# A nanobody against a Bacillaceae thioredoxin family protein

The surface covered by this nanobody was a patchwork of loops and helices on a thioredoxin family protein from Bacillaceae. A loop with lysine and asparagines offered polar contacts, a neighboring stretch presented aromatic and aliphatic side chains, and several acidic residues completed the site.

Target sequence: MNDKKSIIYFYTKNNCKLCEDVKQLLQILQMDYQFTIVEQNIYKNDTLLEKYFLHIPVVKAGDMEISAEEISFATLEQFLQEHLT

Starting nanobody: QVQLVESGGGLVQAGGSLTLSCVASGRTDGIEQMGWFRQAPGKEREFVAAIEIFEGTTNYADSVKGRFTISRDDAKNTVYLQMNSLKPEETAVYYCAALAFYLVLGKLPPPAYWGQGTQVTVSS

Predicted starting complex, target first:
Amino acid sequence: MNDKKSIIYFYTKNNCKLCEDVKQLLQILQMDYQFTIVEQNIYKNDTLLEKYFLHIPVVKAGDMEISAEEISFATLEQFLQEHLT
Amino acid sequence: QVQLVESGGGLVQAGGSLTLSCVASGRTDGIEQMGWFRQAPGKEREFVAAIEIFEGTTNYADSVKGRFTISRDDAKNTVYLQMNSLKPEETAVYYCAALAFYLVLGKLPPPAYWGQGTQVTVSS
Repeated sequence: MNDKKSIIYFYTKNNCKLCEDVKQLLQILQMDYQFTIVEQNIYKNDTLLEKYFLHIPVVKAGDMEISAEEISFATLEQFLQEHLT
Repeated sequence: QVQLVESGGGLVQAGGSLTLSCVASGRTDGIEQMGWFRQAPGKEREFVAAIEIFEGTTNYADSVKGRFTISRDDAKNTVYLQMNSLKPEETAVYYCAALAFYLVLGKLPPPAYWGQGTQVTVSS
């Protein structure tokens, strides 16, 4: 039994259509890759807001991030292939 | 494309008050949030305050909580920063910033937009 999955952090806010679209891409990719999505609303944490205010939506695996202007289905899949363990 | 123009900076004595304005123009319907950053000489730019456009949620850097208020005029595409009880160490260039989403030829250009800044000088 595999007790651990890779964790993918997803930084977002409420009422963000692009953020919802990226979340749906992550959920589709969960069909082929094993990871847990930890969604974090940046307005609930001052440090997250300060860091990601101009970059959301952001997908983070370990120390690596991909942000709004870089994300497509293809680039998100490649990002996961490169940075999931 | 969004243009941001700040105004309201100037010289003020310690303990005084100042209100900054930021007017957004262009394709303002794509704006998701607006906020203020500041940069003092020789220091990195730091976050000051933010407002989320749809729900009106606000957040502040700890150093300014209780003294600064960010607000928005819905009719004018304008965001304000009311600064009370100003301290000399708050002397800085204050920048308006916005996160906005627009597709150009099916691609998202860099979504961060900045004003040119307004100087605030707080004398002791």

Numbering runs sequentially along each chain, without an antibody numbering scheme. None of these nanobodies was made or assayed; all structures and binding effects were computed. Each candidate was compared with the parent sequence, meaning the best design up to that point.

## 1. E52M and L108F

With E52M and L108F, predicted binding was much weaker, and no reliable pose emerged. In the parent sequence, Glu52 of the binder's CDR2 formed a salt bridge with target Lys13 and touched Tyr43, while Leu108 of CDR3 rested on target Ala68. Losing the charge or adding the ring could each have been responsible.

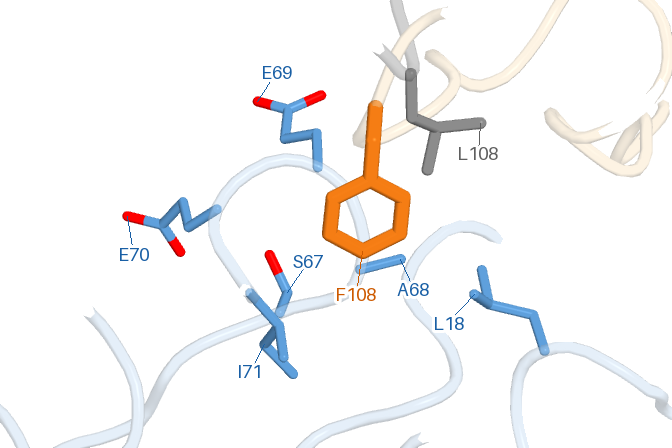
L108F, laid onto the earlier design's pose, near target Ala68 and Glu69, with the old side chain gray, the new one orange and target residues blue. The close-ups each come from a single predicted structure, whose polar contacts are dashed; only those that persist from model to model count as bonds in the text.

## 2. L99M

L99M was predicted to be strongly deleterious. Leu99 in CDR3 had nestled against the target's hydrophobic Leu54 and Ile56, but the methionine candidate could not be placed with confidence. Hydrophobicity alone was apparently insufficient.

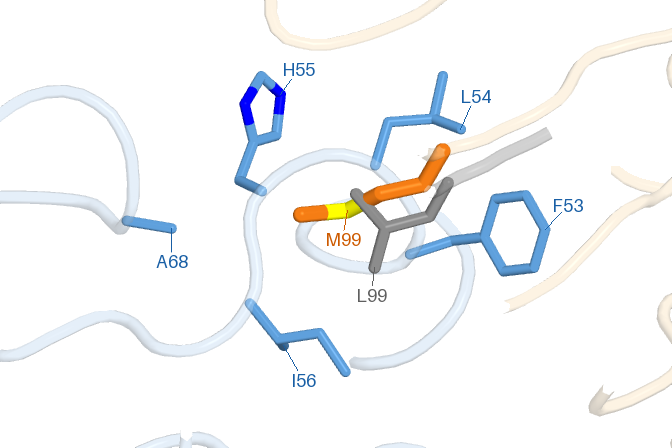
L99M beside target Leu54 and Ile56.

## 3. E55T

The E55T candidate came out far behind in the prediction. Glu55 in CDR2 had hydrogen-bonded to target Asn14 and Asn15, whereas threonine only grazed Asn15, probably for lack of reach. Binder Thr57 also lost contact with target Tyr43.

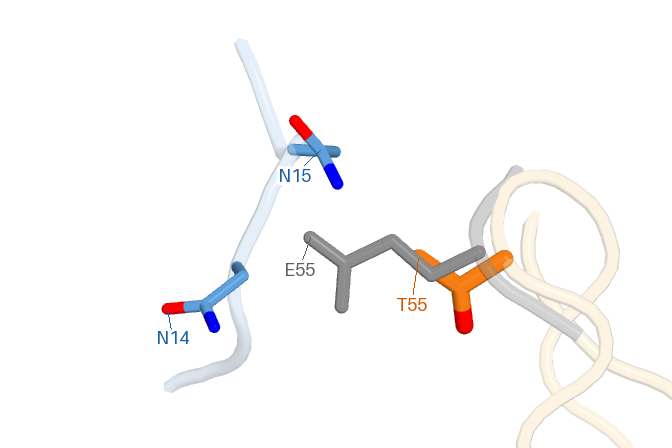
E55T with target Asn14 and Asn15.

## 4. F54I

With F54I, the modelled interface improved. Both side chains at this CDR2 position lay against target Asn15, so the differences were elsewhere. Binder Ala50 gained contact with target Tyr43 and Leu49, and binder Glu52 made a backbone hydrogen bond to Tyr43, although some contacts disappeared, including the hydrogen bond from binder Asn59 to target Asp46. The smaller residue may have let the loop settle differently. This candidate became the parent sequence.

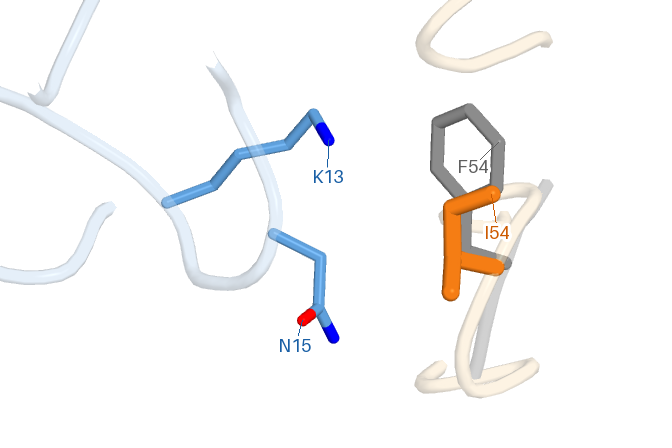
F54I near target Lys13 and Asn15.

## 5. L99I

L99I made the modelled interaction much weaker and left the pose uncertain. Isoleucine matches leucine in size but branches closer to the backbone. Together with the methionine result, this suggested that target Leu54 and Ile56 suited leucine's particular shape.

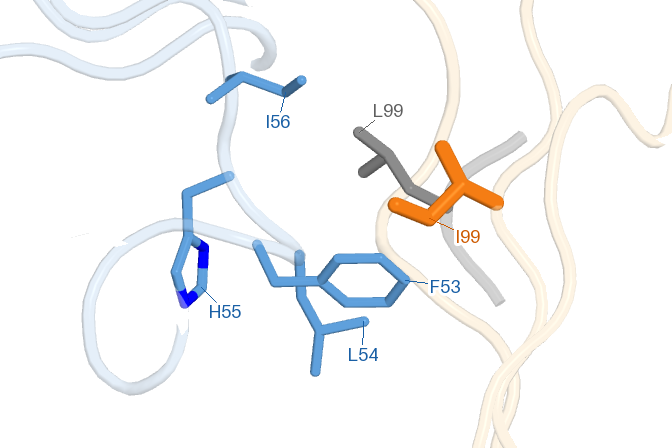
L99I beside target Phe53, Leu54 and Ile56.

## 6. Q33H and T57S

Q33H with T57S came out behind in the prediction. In CDR1, His33 reproduced glutamine's hydrogen bonds to target Tyr43 and the Phe53 backbone, and in CDR2, Ser57 still touched Tyr43. Elsewhere, binder Lys65 gained a salt bridge with target Asp46, while the backbone hydrogen bond from binder Glu52 to Tyr43 was among the losses. These exchanges did not clearly explain the decline or implicate either mutation.

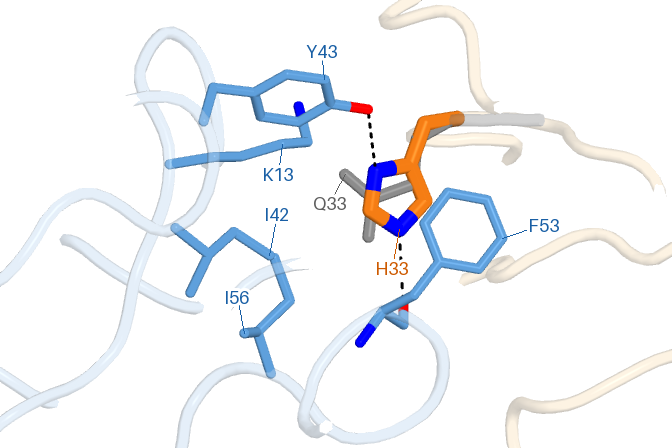
Q33H among target Lys13, Tyr43 and Phe53.

## 7. F101W

Predicted binding fell sharply with F101W. Phe101 in CDR3 had leaned on target Leu18, and tryptophan yielded no dependable arrangement of the complex. Its double ring may have been too large for the site.

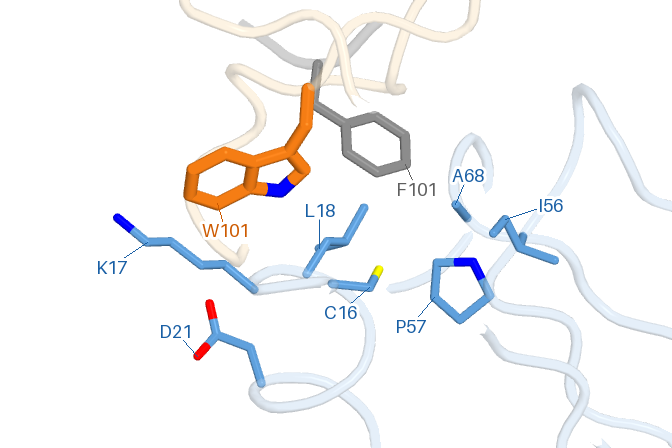
F101W near target Cys16, Leu18 and Ile56.

## 8. E52F

Under E52F, the modelled interface deteriorated severely, with no convincing pose. Binder Glu52 had paired with target Lys13 and contacted Tyr43, and phenylalanine could not supply that salt bridge. As with the earlier methionine, the missing negative charge was a plausible cause, though bulk may also have mattered.

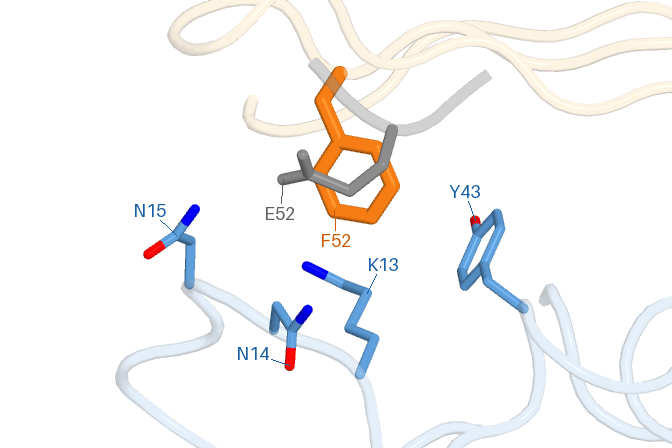
E52F beside target Lys13 and Tyr43.

## 9. E32D and I54A

Together, E32D and I54A were predicted to be highly deleterious, and the binder's placement became uncertain. Glu32 in CDR1 had also formed a salt bridge with target Lys13; aspartate kept the charge but shortened its reach. Alanine removed most of the side chain that had met target Asn15. Either shortening could have mattered.

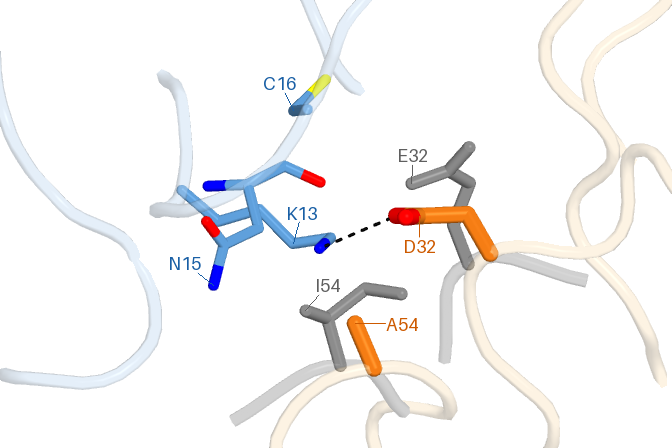
E32D and I54A near target Lys13 and Asn15.

## 10. E32W and F101V

The combination of E32W and F101V fell far behind in the prediction. Tryptophan removed an acidic partner of target Lys13, and valine replaced the ring that had met target Leu18. Without a trustworthy pose or separate candidates, the effects could not be disentangled.

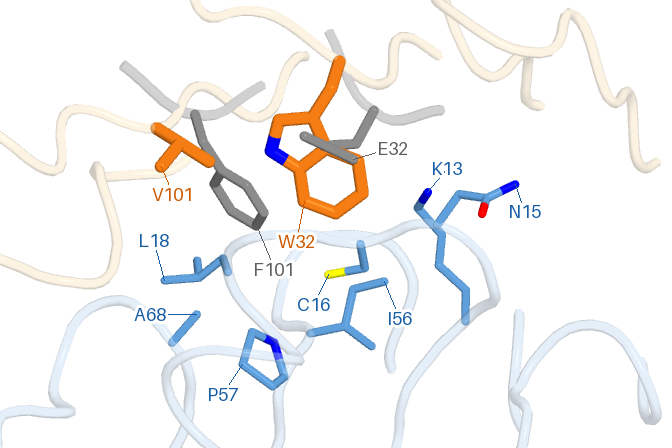
E32W and F101V with target Lys13, Cys16 and Leu18.

## 11. N59Q and F101Y

With N59Q and F101Y, predicted binding was stronger. Gln59 in CDR2 retained the hydrogen bond to the target's Tyr43 backbone and the contact with Leu49, and it also reached Asn45. Binder Tyr101 stayed on target Leu18, touched Cys16 and hydrogen-bonded to the Ile56 backbone, as its added hydroxyl would allow. Both changes were plausible contributors, and both were carried forward.

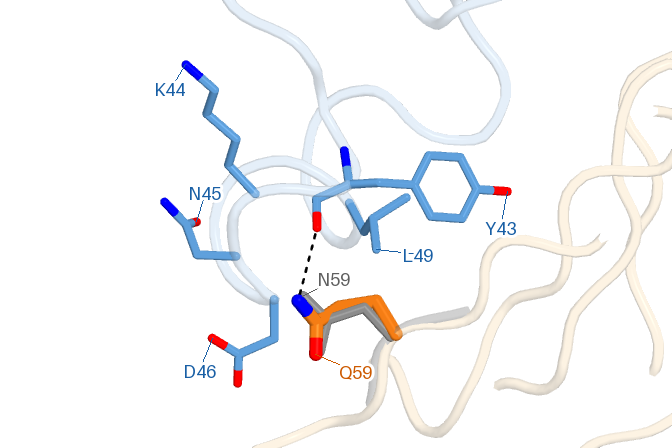
N59Q among target Tyr43, Asn45 and Leu49.

## 12. Y101F and L108E

The modelled interaction became much weaker with Y101F and L108E. Binder Phe101 still touched target Cys16 and Leu18 but lost the hydrogen bond to Ile56. Binder Leu108 had covered target Ala68 and Glu69, whereas glutamate found no stable partner, perhaps repelled by Glu69. Neither mutation could be blamed alone.

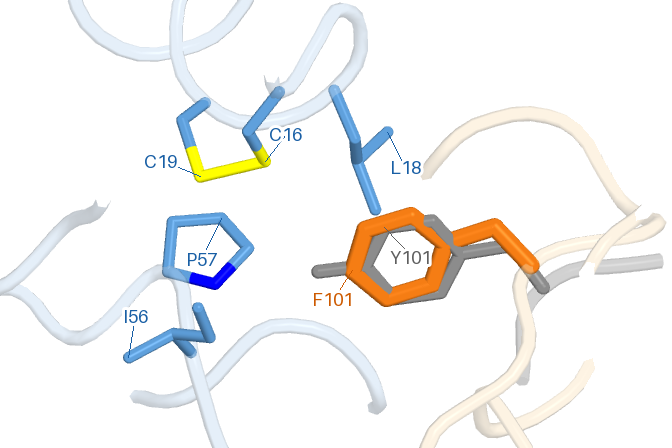
Y101F beside target Cys16, Leu18 and Ile56.

## 13. I54V

I54V was predicted to be roughly neutral. Valine maintained the contact with target Asn15, although a backbone hydrogen bond between binder Phe47 and target Glu50 disappeared. Either compact, branched side chain seemed adequate, and the parent sequence kept isoleucine.

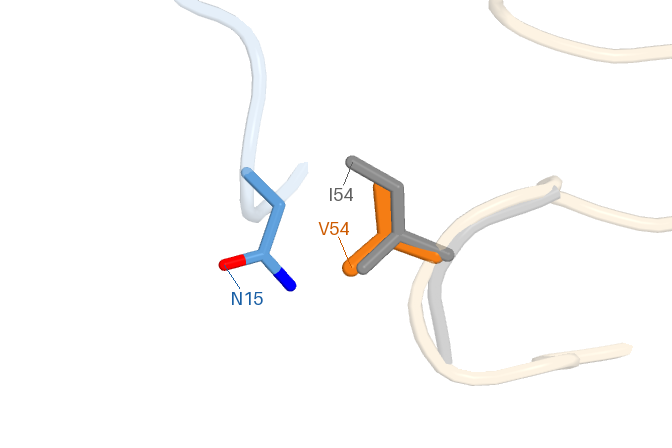
I54V next to target Asn15.

## 14. Q59I

Q59I caused the modelled interface to deteriorate drastically, leaving no well-defined pose. Asparagine and glutamine at this binder position had both hydrogen-bonded to the target's Tyr43 backbone. Isoleucine has no amide, which suggested that polar bonding mattered more here than hydrophobic contact with target Leu49.

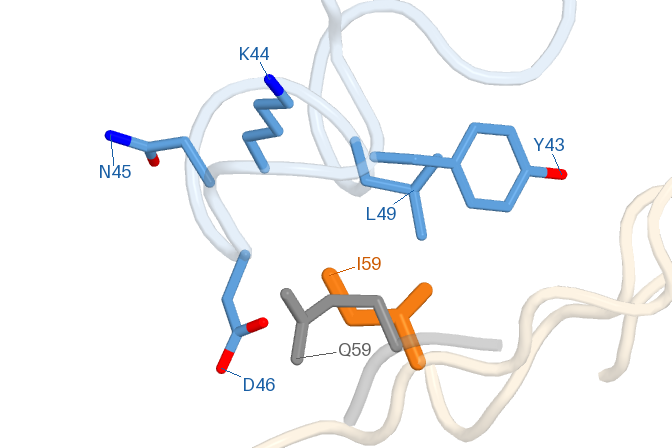
Q59I near target Tyr43, Asn45 and Leu49.

## 15. P111D

Predicted binding was far weaker after P111D. Pro111 in CDR3 had sat against target Glu69, but aspartate made no lasting contact. Binder Leu108 also came away from target Ala68 and Glu69, and binder Ala97 from target Leu54, despite gains elsewhere. Charge repulsion and the loss of proline's rigidity were both possible explanations.

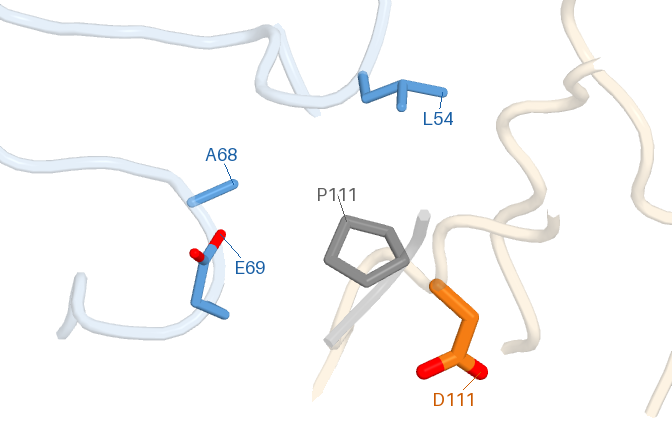
P111D with target Leu54, Ala68 and Glu69.

## 16. A97Y and Y101L

A97Y with Y101L finished far behind in the prediction, and the docking was unresolved. Tyrosine may have crowded the spot where Ala97 of CDR3 met target Leu54. Leucine at 101 gave up both the ring and the hydroxyl that had faced target Leu18 and Ile56. Their individual costs remained unknown.

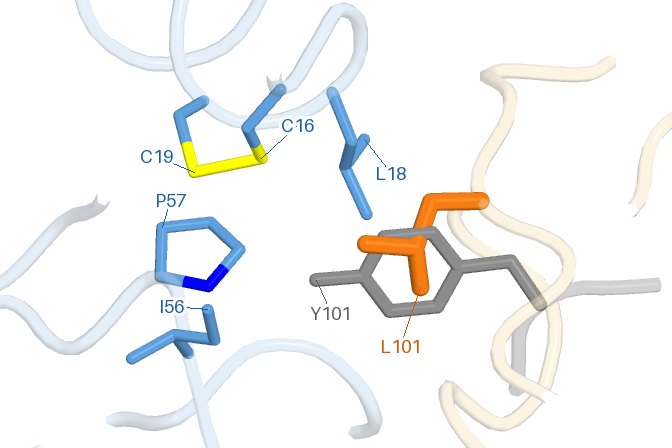
Y101L near target Cys16, Leu18 and Ile56.

## 17. P109R

P109R was predicted to be beneficial. Pro109 in CDR3 had only brushed target Glu69, and arginine made no persistent contact, although neighboring binder Pro110 gained contact with Glu69. A shifted loop or longer-range attraction to this acidic patch might have helped, but the contacts did not establish why. The mutation was retained.

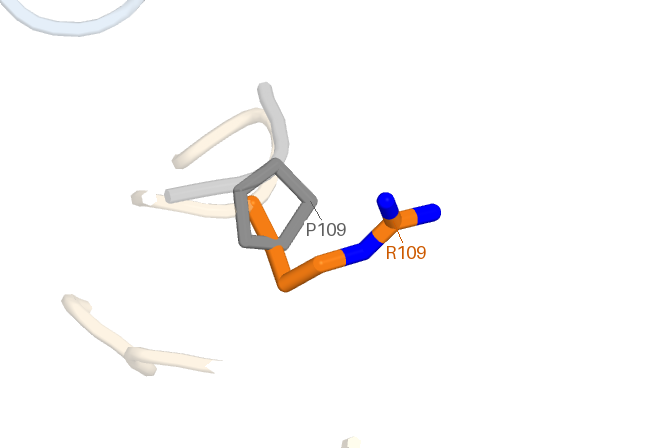
Close-up of P109R, with no target residue near enough to be drawn.

## What this target asked of a binder

The best design carried F54I, N59Q, F101Y and P109R. It came out far ahead of the starting nanobody in the prediction, with a confidently modelled interface.

Final nanobody: QVQLVESGGGLVQAGGSLTLSCVASGRTDGIEQMGWFRQAPGKEREFVAAIEIIEGTTQYADSVKGRFTISRDDAKNTVYLQMNSLKPEETAVYYCAALAYYLVLGKLRPPAYWGQGTQVTVSS

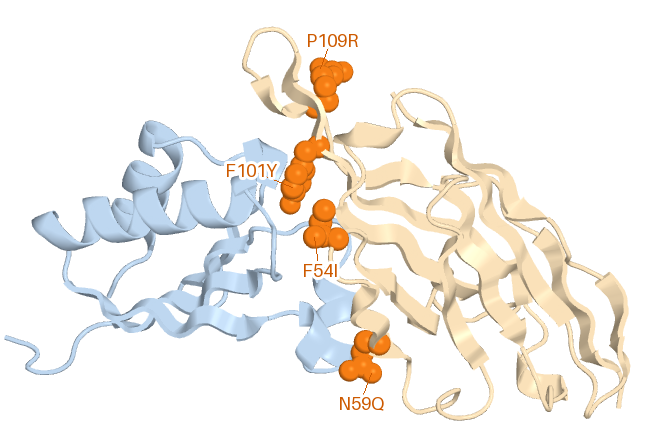
The final complex, with the target pale blue, the binder pale orange and side chains that differ from the start as orange spheres.

On the polar side, the predictions favored glutamates at binder positions 32 and 52 around target Lys13, and another at 55 reaching Asn14 and Asn15. They favored a compact branched residue, isoleucine or valine, at binder position 54. Around target Tyr43, the preferred design kept Gln33 and Thr57 and placed an amide at 59.

On the hydrophobic side, the predictions favored leucine at binder position 99 against target Leu54 and Ile56, with Ala97 and framework Phe37 and Trp114 completing the cover over target Phe53 and Leu54. A single aromatic ring suited binder position 101, with tyrosine, introduced alongside Gln59, adding a hydrogen bond. Near target Ala68 and Glu69, the preferred CDR3 had Leu108, Arg109 and prolines at 110 and 111.

The predictions argued against hydrophobic replacements at binder positions 52 and 59, a short side chain at 55, tryptophan at 101, acidic residues facing target Glu69, and even the conservative swaps tried at 99.